Interviewer: The target is a YdhG-like domain-containing protein: MSKLKTQKNDASVDQFLAGIKDEQQRADCLSLLELMKELTGEPAVMWGKTKVGFGSFHYRGKTSEGDWFHVGFSPRKQDLVLYLHCELEKQAALLEKLGKHQIGKSCLYIKKLEDAHLPTLKKLITKAYKSPAIAGATIE

The starting nanobody, numbered sequentially along its chain, is: EVQLVESGGGLVQPGRSLTLSCAASGFTVDLYYMGWYRQAPGKQRELVAAIVLEDIDYADSVKGRFTISRDNAKNSIYLQMNSLRPEDTALYYCAAGPPAGIVAYWGQGTQVTVSS

Predicted complex (target, then binder):
Amino acid sequence: MSKLKTQKNDASVDQFLAGIKDEQQRADCLSLLELMKELTGEPAVMWGKTKVGFGSFHYRGKTSEGDWFHVGFSPRKQDLVLYLHCELEKQAALLEKLGKHQIGKSCLYIKKLEDAHLPTLKKLITKAYKSPAIAGATIE
Amino acid sequence: EVQLVESGGGLVQPGRSLTLSCAASGFTVDLYYMGWYRQAPGKQRELVAAIVLEDIDYADSVKGRFTISRDNAKNSIYLQMNSLRPEDTALYYCAAGPPAGIVAYWGQGTQVTVSS
Repeated sequence: MSKLKTQKNDASVDQFLAGIKDEQQRADCLSLLELMKELTGEPAVMWGKTKVGFGSFHYRGKTSEGDWFHVGFSPRKQDLVLYLHCELEKQAALLEKLGKHQIGKSCLYIKKLEDAHLPTLKKLITKAYKSPAIAGATIE
Repeated sequence: EVQLVESGGGLVQPGRSLTLSCAASGFTVDLYYMGWYRQAPGKQRELVAAIVLEDIDYADSVKGRFTISRDNAKNSIYLQMNSLRPEDTALYYCAAGPPAGIVAYWGQGTQVTVSS
């Protein structure tokens, strides 16, 4: 079975966030940091070079296995990525209320945090934390 | 409808280079985990290189020789393979899925054969 090299590590979350040059993105990431800490009760941990994750689980899929975080976020040049493993394609009712966004596989993309309806976003984060689901994998 | 179409495989001599391409449709490559896997006869399919959104991972056996890249305008990923060795001979697959690296979609594969 293949394993990702992207792993949680001991790099400083505070230093990573302080290094974000765009002021709007930095403020949004600091808000997401506090929001996800509050909703999960977990400490923030770096995963790879650019991902801030909360919680940890082991998964086993058909061709791969590994550890991953329950919820998290990353800044990108033009948007924010929220990692939400709750089968987003099945969350149409919540996504309809969320505001402007795009989704990928277990990823939610928003340009800035103020574009999101905060109560709806909290429900998605909480669902991904408490009831994680990844199609094609067993979560232990 | 998601499709991944690989191209660029072939027969090459040891020490030479080859570039694989994977054109994606039905989704945008920068929103997904994208990876190259390979499978030699009688062996399990193994990860070669991946883009985990903004992070890049390589298998130890190809580090320094292979380079994965992403072209969002062409909605494609590439694998530049330099200093090819006979043990790189395999069927190479493009893959896409969530950031945890679970593959939801596979291409058909493109054969790379490295021999004199």

Designer: Every complex here is a computed model, and every binding outcome is a prediction drawn from it rather than a measurement.

Interviewer: How does the first trial, L31→M with Y32→N in CDR1, fare?

Designer: It scores below the starting design, which remains the template, our running best. There, L31 rests against target Y109 and forms a backbone hydrogen bond to it, while Y32 lies against target G104 and K105. The variant has no reliable pose, and the two substitutions' effects can't be separated.

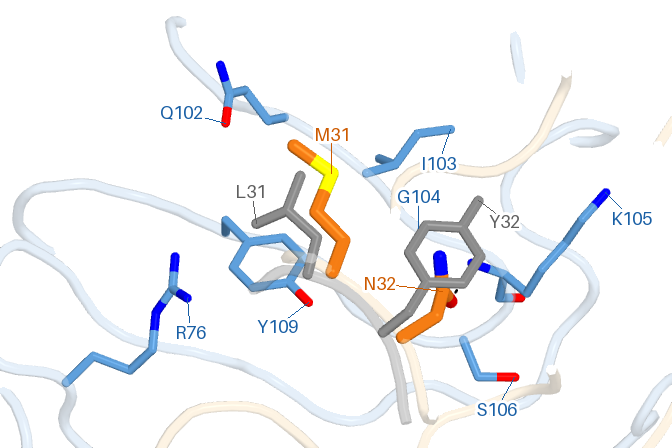
L31→M and Y32→N near target G104, K105 and Y109, with old side chains gray, new ones orange and target residues blue. Each close-up shows one of several predicted models, with close polar atoms joined by dashes; the discussion ignores those that don't recur across predictions.

Interviewer: What about L53→Y in CDR2 with G101→R in CDR3?

Designer: That pair scores below the template. L53 originally touches target Y83, and the G101 backbone hydrogen-bonds to target S64. Either larger side chain might crowd the interface, but the modeled complex is too uncertain to tell.

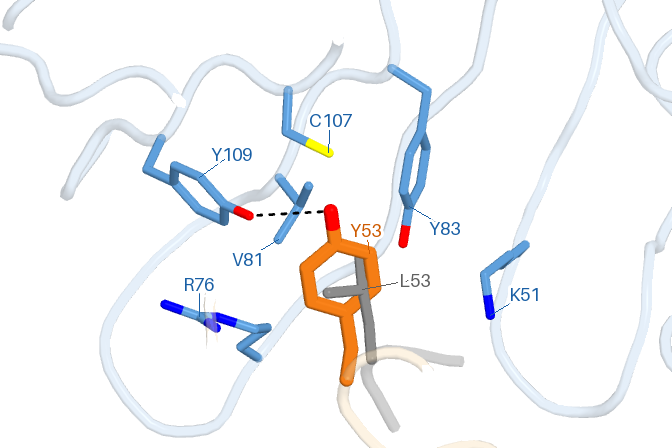
L53→Y near target R76, Y83 and Y109.

Interviewer: And Y32→A alone?

Designer: It scores below the template. No dependable pose emerges, but alanine lacks the broad ring that covers target G104 and K105, which suggests that this coverage matters.

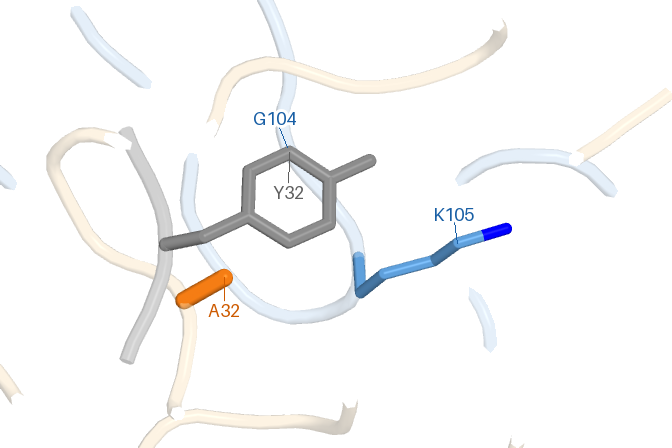
Y32→A beside target G104 and K105.

Interviewer: What happens with L53→I plus A100→K in CDR3?

Designer: The variant scores below the template. Beyond L53's contact with target Y83, the template has A100 nestled against target Y59 and W68, its backbone hydrogen-bonded to Y59. A long, charged lysine may suit that aromatic patch poorly, though it isn't tested alone and the new contacts are unresolved.

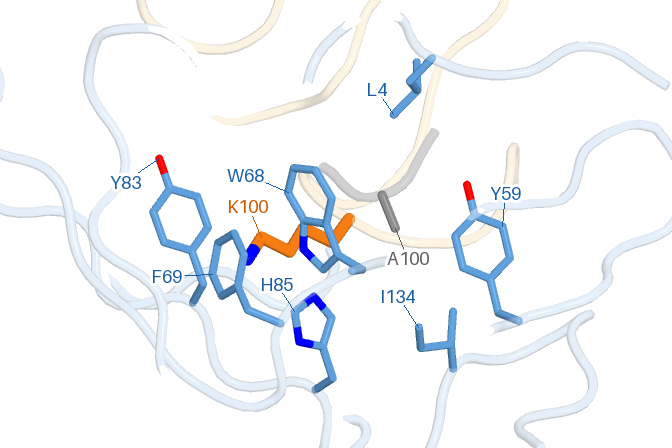
A100→K laid onto the template's pose, near target Y59 and W68.

Interviewer: How about reversing a CDR1 charge with D30→K?

Designer: This scores below the template. D30 holds target R76 through a salt bridge and a backbone hydrogen bond. Lysine would put positive charge near that arginine, so repulsion is plausible, although the variant can't be placed reliably.

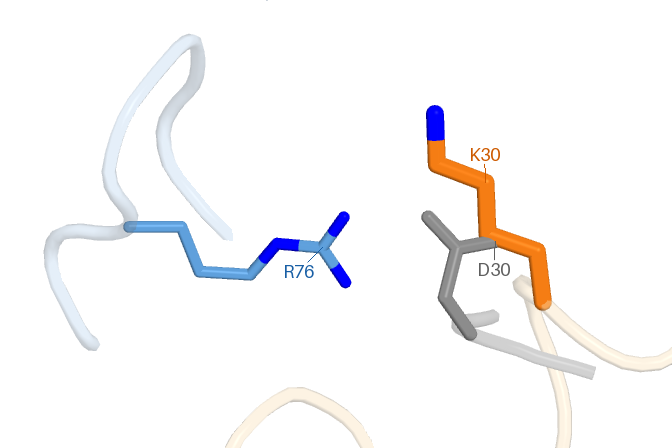
D30→K beside target R76.

Interviewer: What does D55→A do in CDR2?

Designer: It scores about level with the template and isn't kept. D55 forms a salt bridge with target K51 and hydrogen bonds to target T50 and the K49 backbone. Alanine makes no lasting contact, but the binder also adopts a different pose, so the tie says little about those bonds' value in the original one.

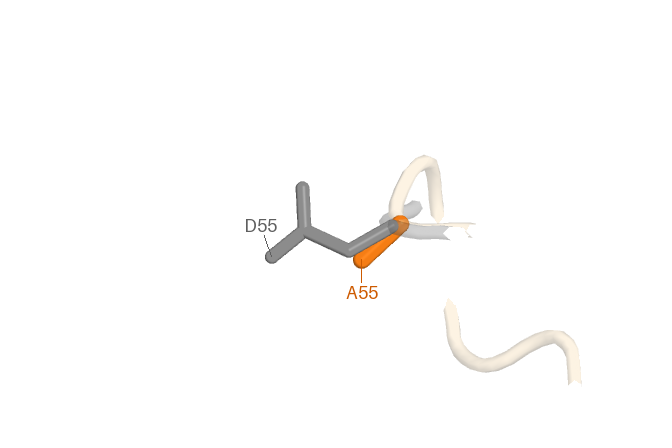
D55→A, with the old binder laid onto the new pose.

Interviewer: And A104→D in CDR3?

Designer: It scores below the template. A104 only grazes target K105. An acid near a lysine might look attractive, but no trustworthy pose results, and the contacts don't explain the drop.

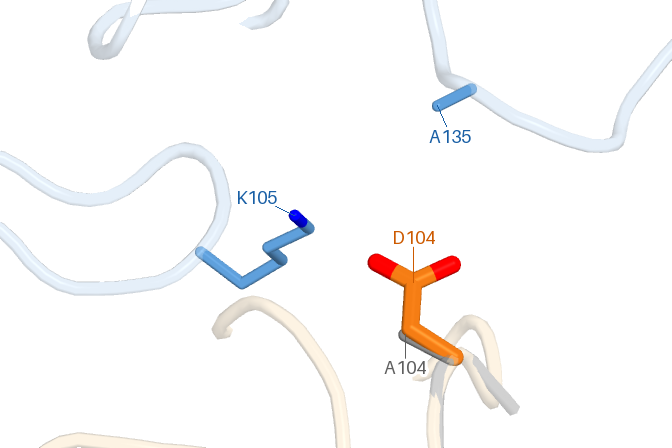
A104→D laid onto the template's pose, near target K105 and A135.

Interviewer: What comes of V52→F with L53→I in CDR2?

Designer: Together they score far above the template, and both carry forward. V52 touches target K51 and makes a backbone hydrogen bond to it. F52 loses that bond but spreads across target K51, Y83 and C107, while residue 53 shifts from target Y83 to R76. Elsewhere, binder Y33 leaves target L4, and binder D57 loses its hydrogen bond to the target K5 backbone. The ring's wider hydrophobic contact may outweigh those losses, but neither substitution is isolated.

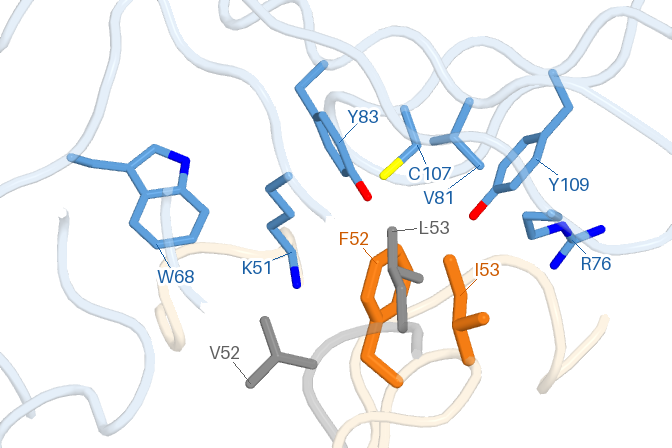
V52→F and L53→I near target K51, R76, Y83 and C107.

Interviewer: How do Y33→D in CDR1 and D57→E in CDR2 compare?

Designer: They score far below the new template. Y33 has no stable target contact there, and D57 leans on target K5. Y33 might support the binder's own loops, but without a credible pose for the variant, the size of the fall is unexplained.

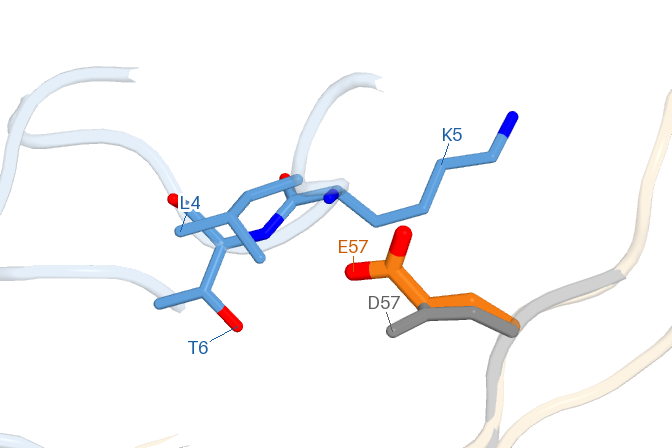
D57→E laid onto the template's pose, near target L4, K5 and T6.

Interviewer: What about P98→D in CDR3?

Designer: It scores above the template and replaces it. Both proline and aspartate sit against target K105. A negative charge may suit that lysine's surroundings, or the loop may benefit from more freedom, but no salt bridge appears.

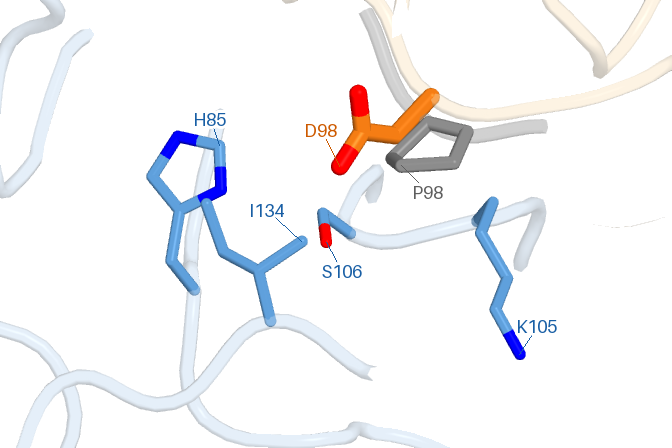
P98→D near target K105, S106 and I134.

Interviewer: And I53→W with Y58→E, both in CDR2?

Designer: The pair scores roughly even with the template, which stays. Tryptophan touches target R76 as isoleucine does, while E58 gives up tyrosine's faint contact with target K5. Among other shifts, binder D98 gains a hydrogen bond to target S106 and binder F52 leaves target K51, so gains and losses may cancel.

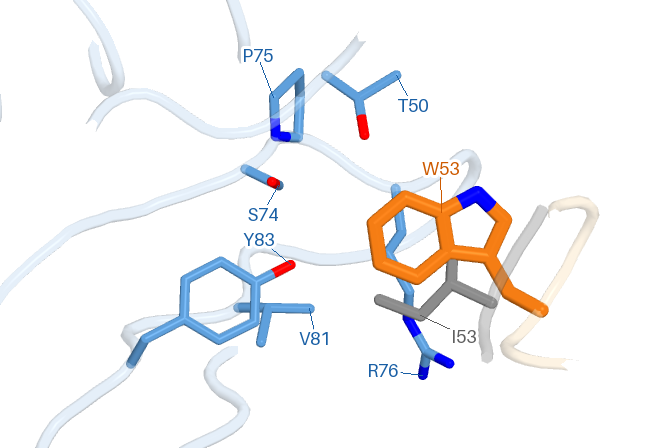
I53→W near target R76, V81 and Y83.

Interviewer: Where does binder Y105→R, in CDR3, land?

Designer: It scores below the template. The tyrosine brushes target K105, whereas arginine finds no steady partner. Positive charge near that lysine may be unwelcome, though so light a contact is thin evidence.

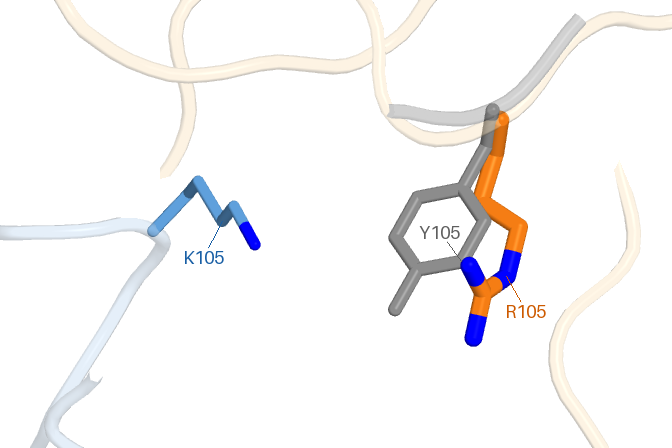
Binder Y105→R near target K105.

Interviewer: What does I53→H give?

Designer: It scores above the template and is carried forward. Histidine keeps the contact with target R76, reaches target V81 and Y109, and hydrogen-bonds to Y109. A compact ring with polar nitrogens seems to suit this partly polar site. Meanwhile, binder D98 trades target K105 for contact with I134 and a hydrogen bond to S106, binder Y37 meets target T63, and binder D30 loses its backbone bond to target R76.

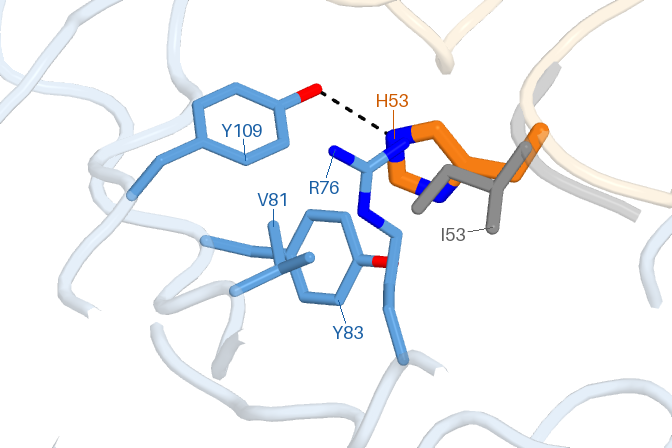
I53→H among target R76, V81, Y83 and Y109.

Interviewer: How does P99→A in CDR3 fare?

Designer: That one scores below the template. Proline fits against target Y83 and C107, but alanine reaches only Y83. Neighboring D98 also slips from target S106 and I134 back to K105, so the proline probably both fills space and shapes the loop.

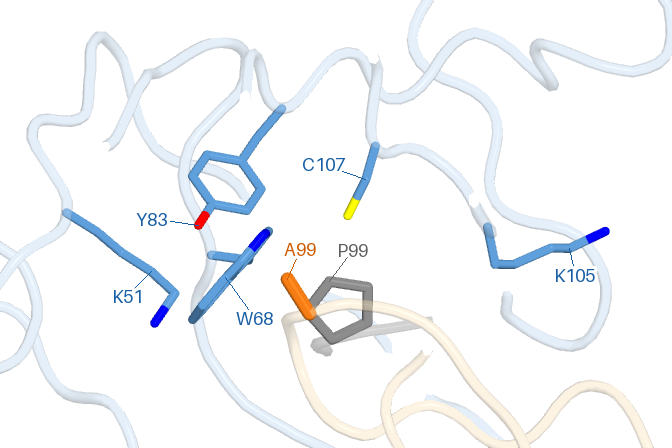
P99→A near target Y83 and C107.

Interviewer: And L31→K in CDR1?

Designer: Lysine scores below the template. It retains leucine's contacts with target Q102 and Y109 and even adds a hydrogen bond to Q102. However, it brings positive charge close to target R76, which likely costs more than the bond returns.

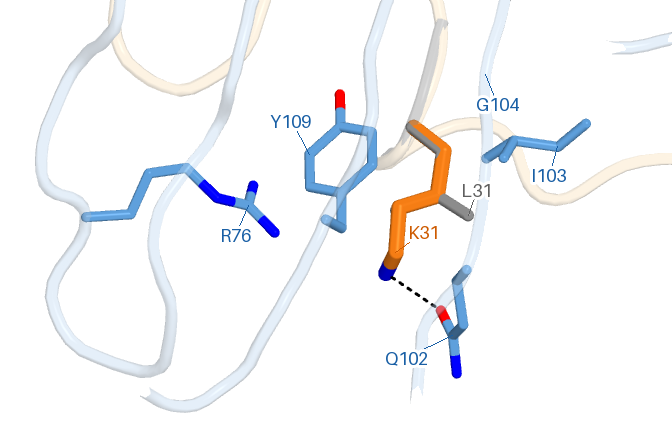
L31→K near target R76, Q102 and Y109.

Interviewer: What about F52→Y with P99→N?

Designer: The combination scores far below the template. Y52 keeps target C107 but loses K51 and Y83. N99 still touches target Y83 and C107 and adds hydrogen bonds to target W68, H85 and the S106 backbone, while binder D98 loses its bond to S106. This patch appears to prefer nonpolar partners, though either substitution could be responsible.

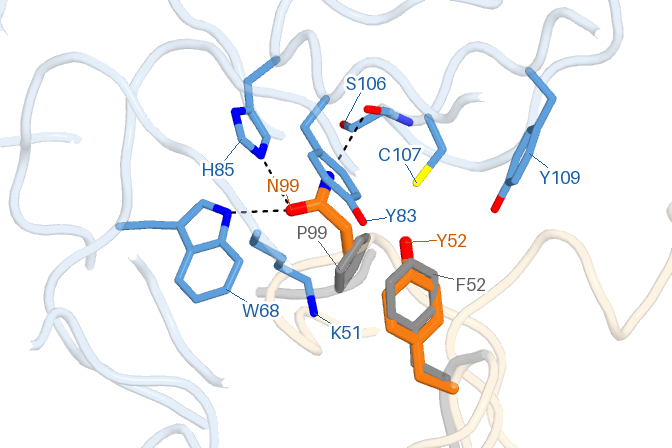
F52→Y and P99→N near target K51, W68, Y83, H85 and C107.

Interviewer: Which design comes out best overall?

Designer: The one carrying V52→F, L53→H (by way of isoleucine) and P98→D. It scores far above the start, with a confidently predicted interface: EVQLVESGGGLVQPGRSLTLSCAASGFTVDLYYMGWYRQAPGKQRELVAAIFHEDIDYADSVKGRFTISRDNAKNSIYLQMNSLRPEDTALYYCAAGDPAGIVAYWGQGTQVTVSS

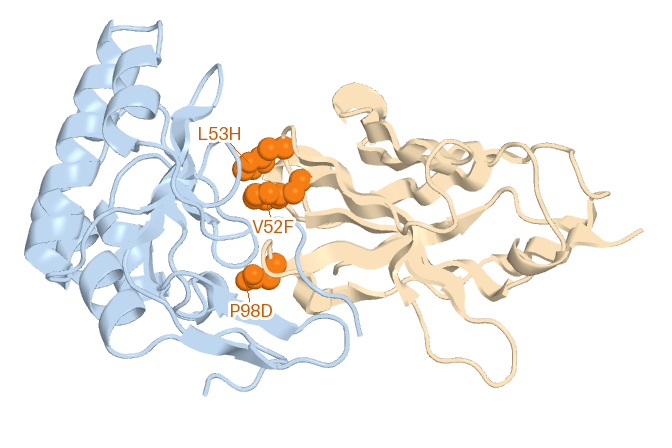
The final complex, with the target pale blue, the binder pale orange and side chains that differ from the start as orange spheres.

Interviewer: So what does this target want from a binder?

Designer: The predictions favor a nonpolar center, with binder F52 and P99 against target Y83 and C107, small A100 against target Y59 and W68, and hydrophobic I102 against target Y59 and I134. In CDR1, they favor leucine at 31 beside target Y109 and an aromatic ring at 32 over target G104 and K105.

Around that center, they favor well-matched polar groups: histidine at 53 bonding to target Y109, aspartate at 30 pairing with target R76, and aspartate at 98 bonding to target S106. Binder D55 pairs with target K51, though alanine there ties in another pose.

They disfavor positive charge at binder 30, 31 and 105, aspartate at 104, trimming 32 or 99 to alanine, and making 52 and 99 more polar together. Extra hydrogen bonds don't ensure better predicted binding when they come with like charges nearby or lost hydrophobic contact.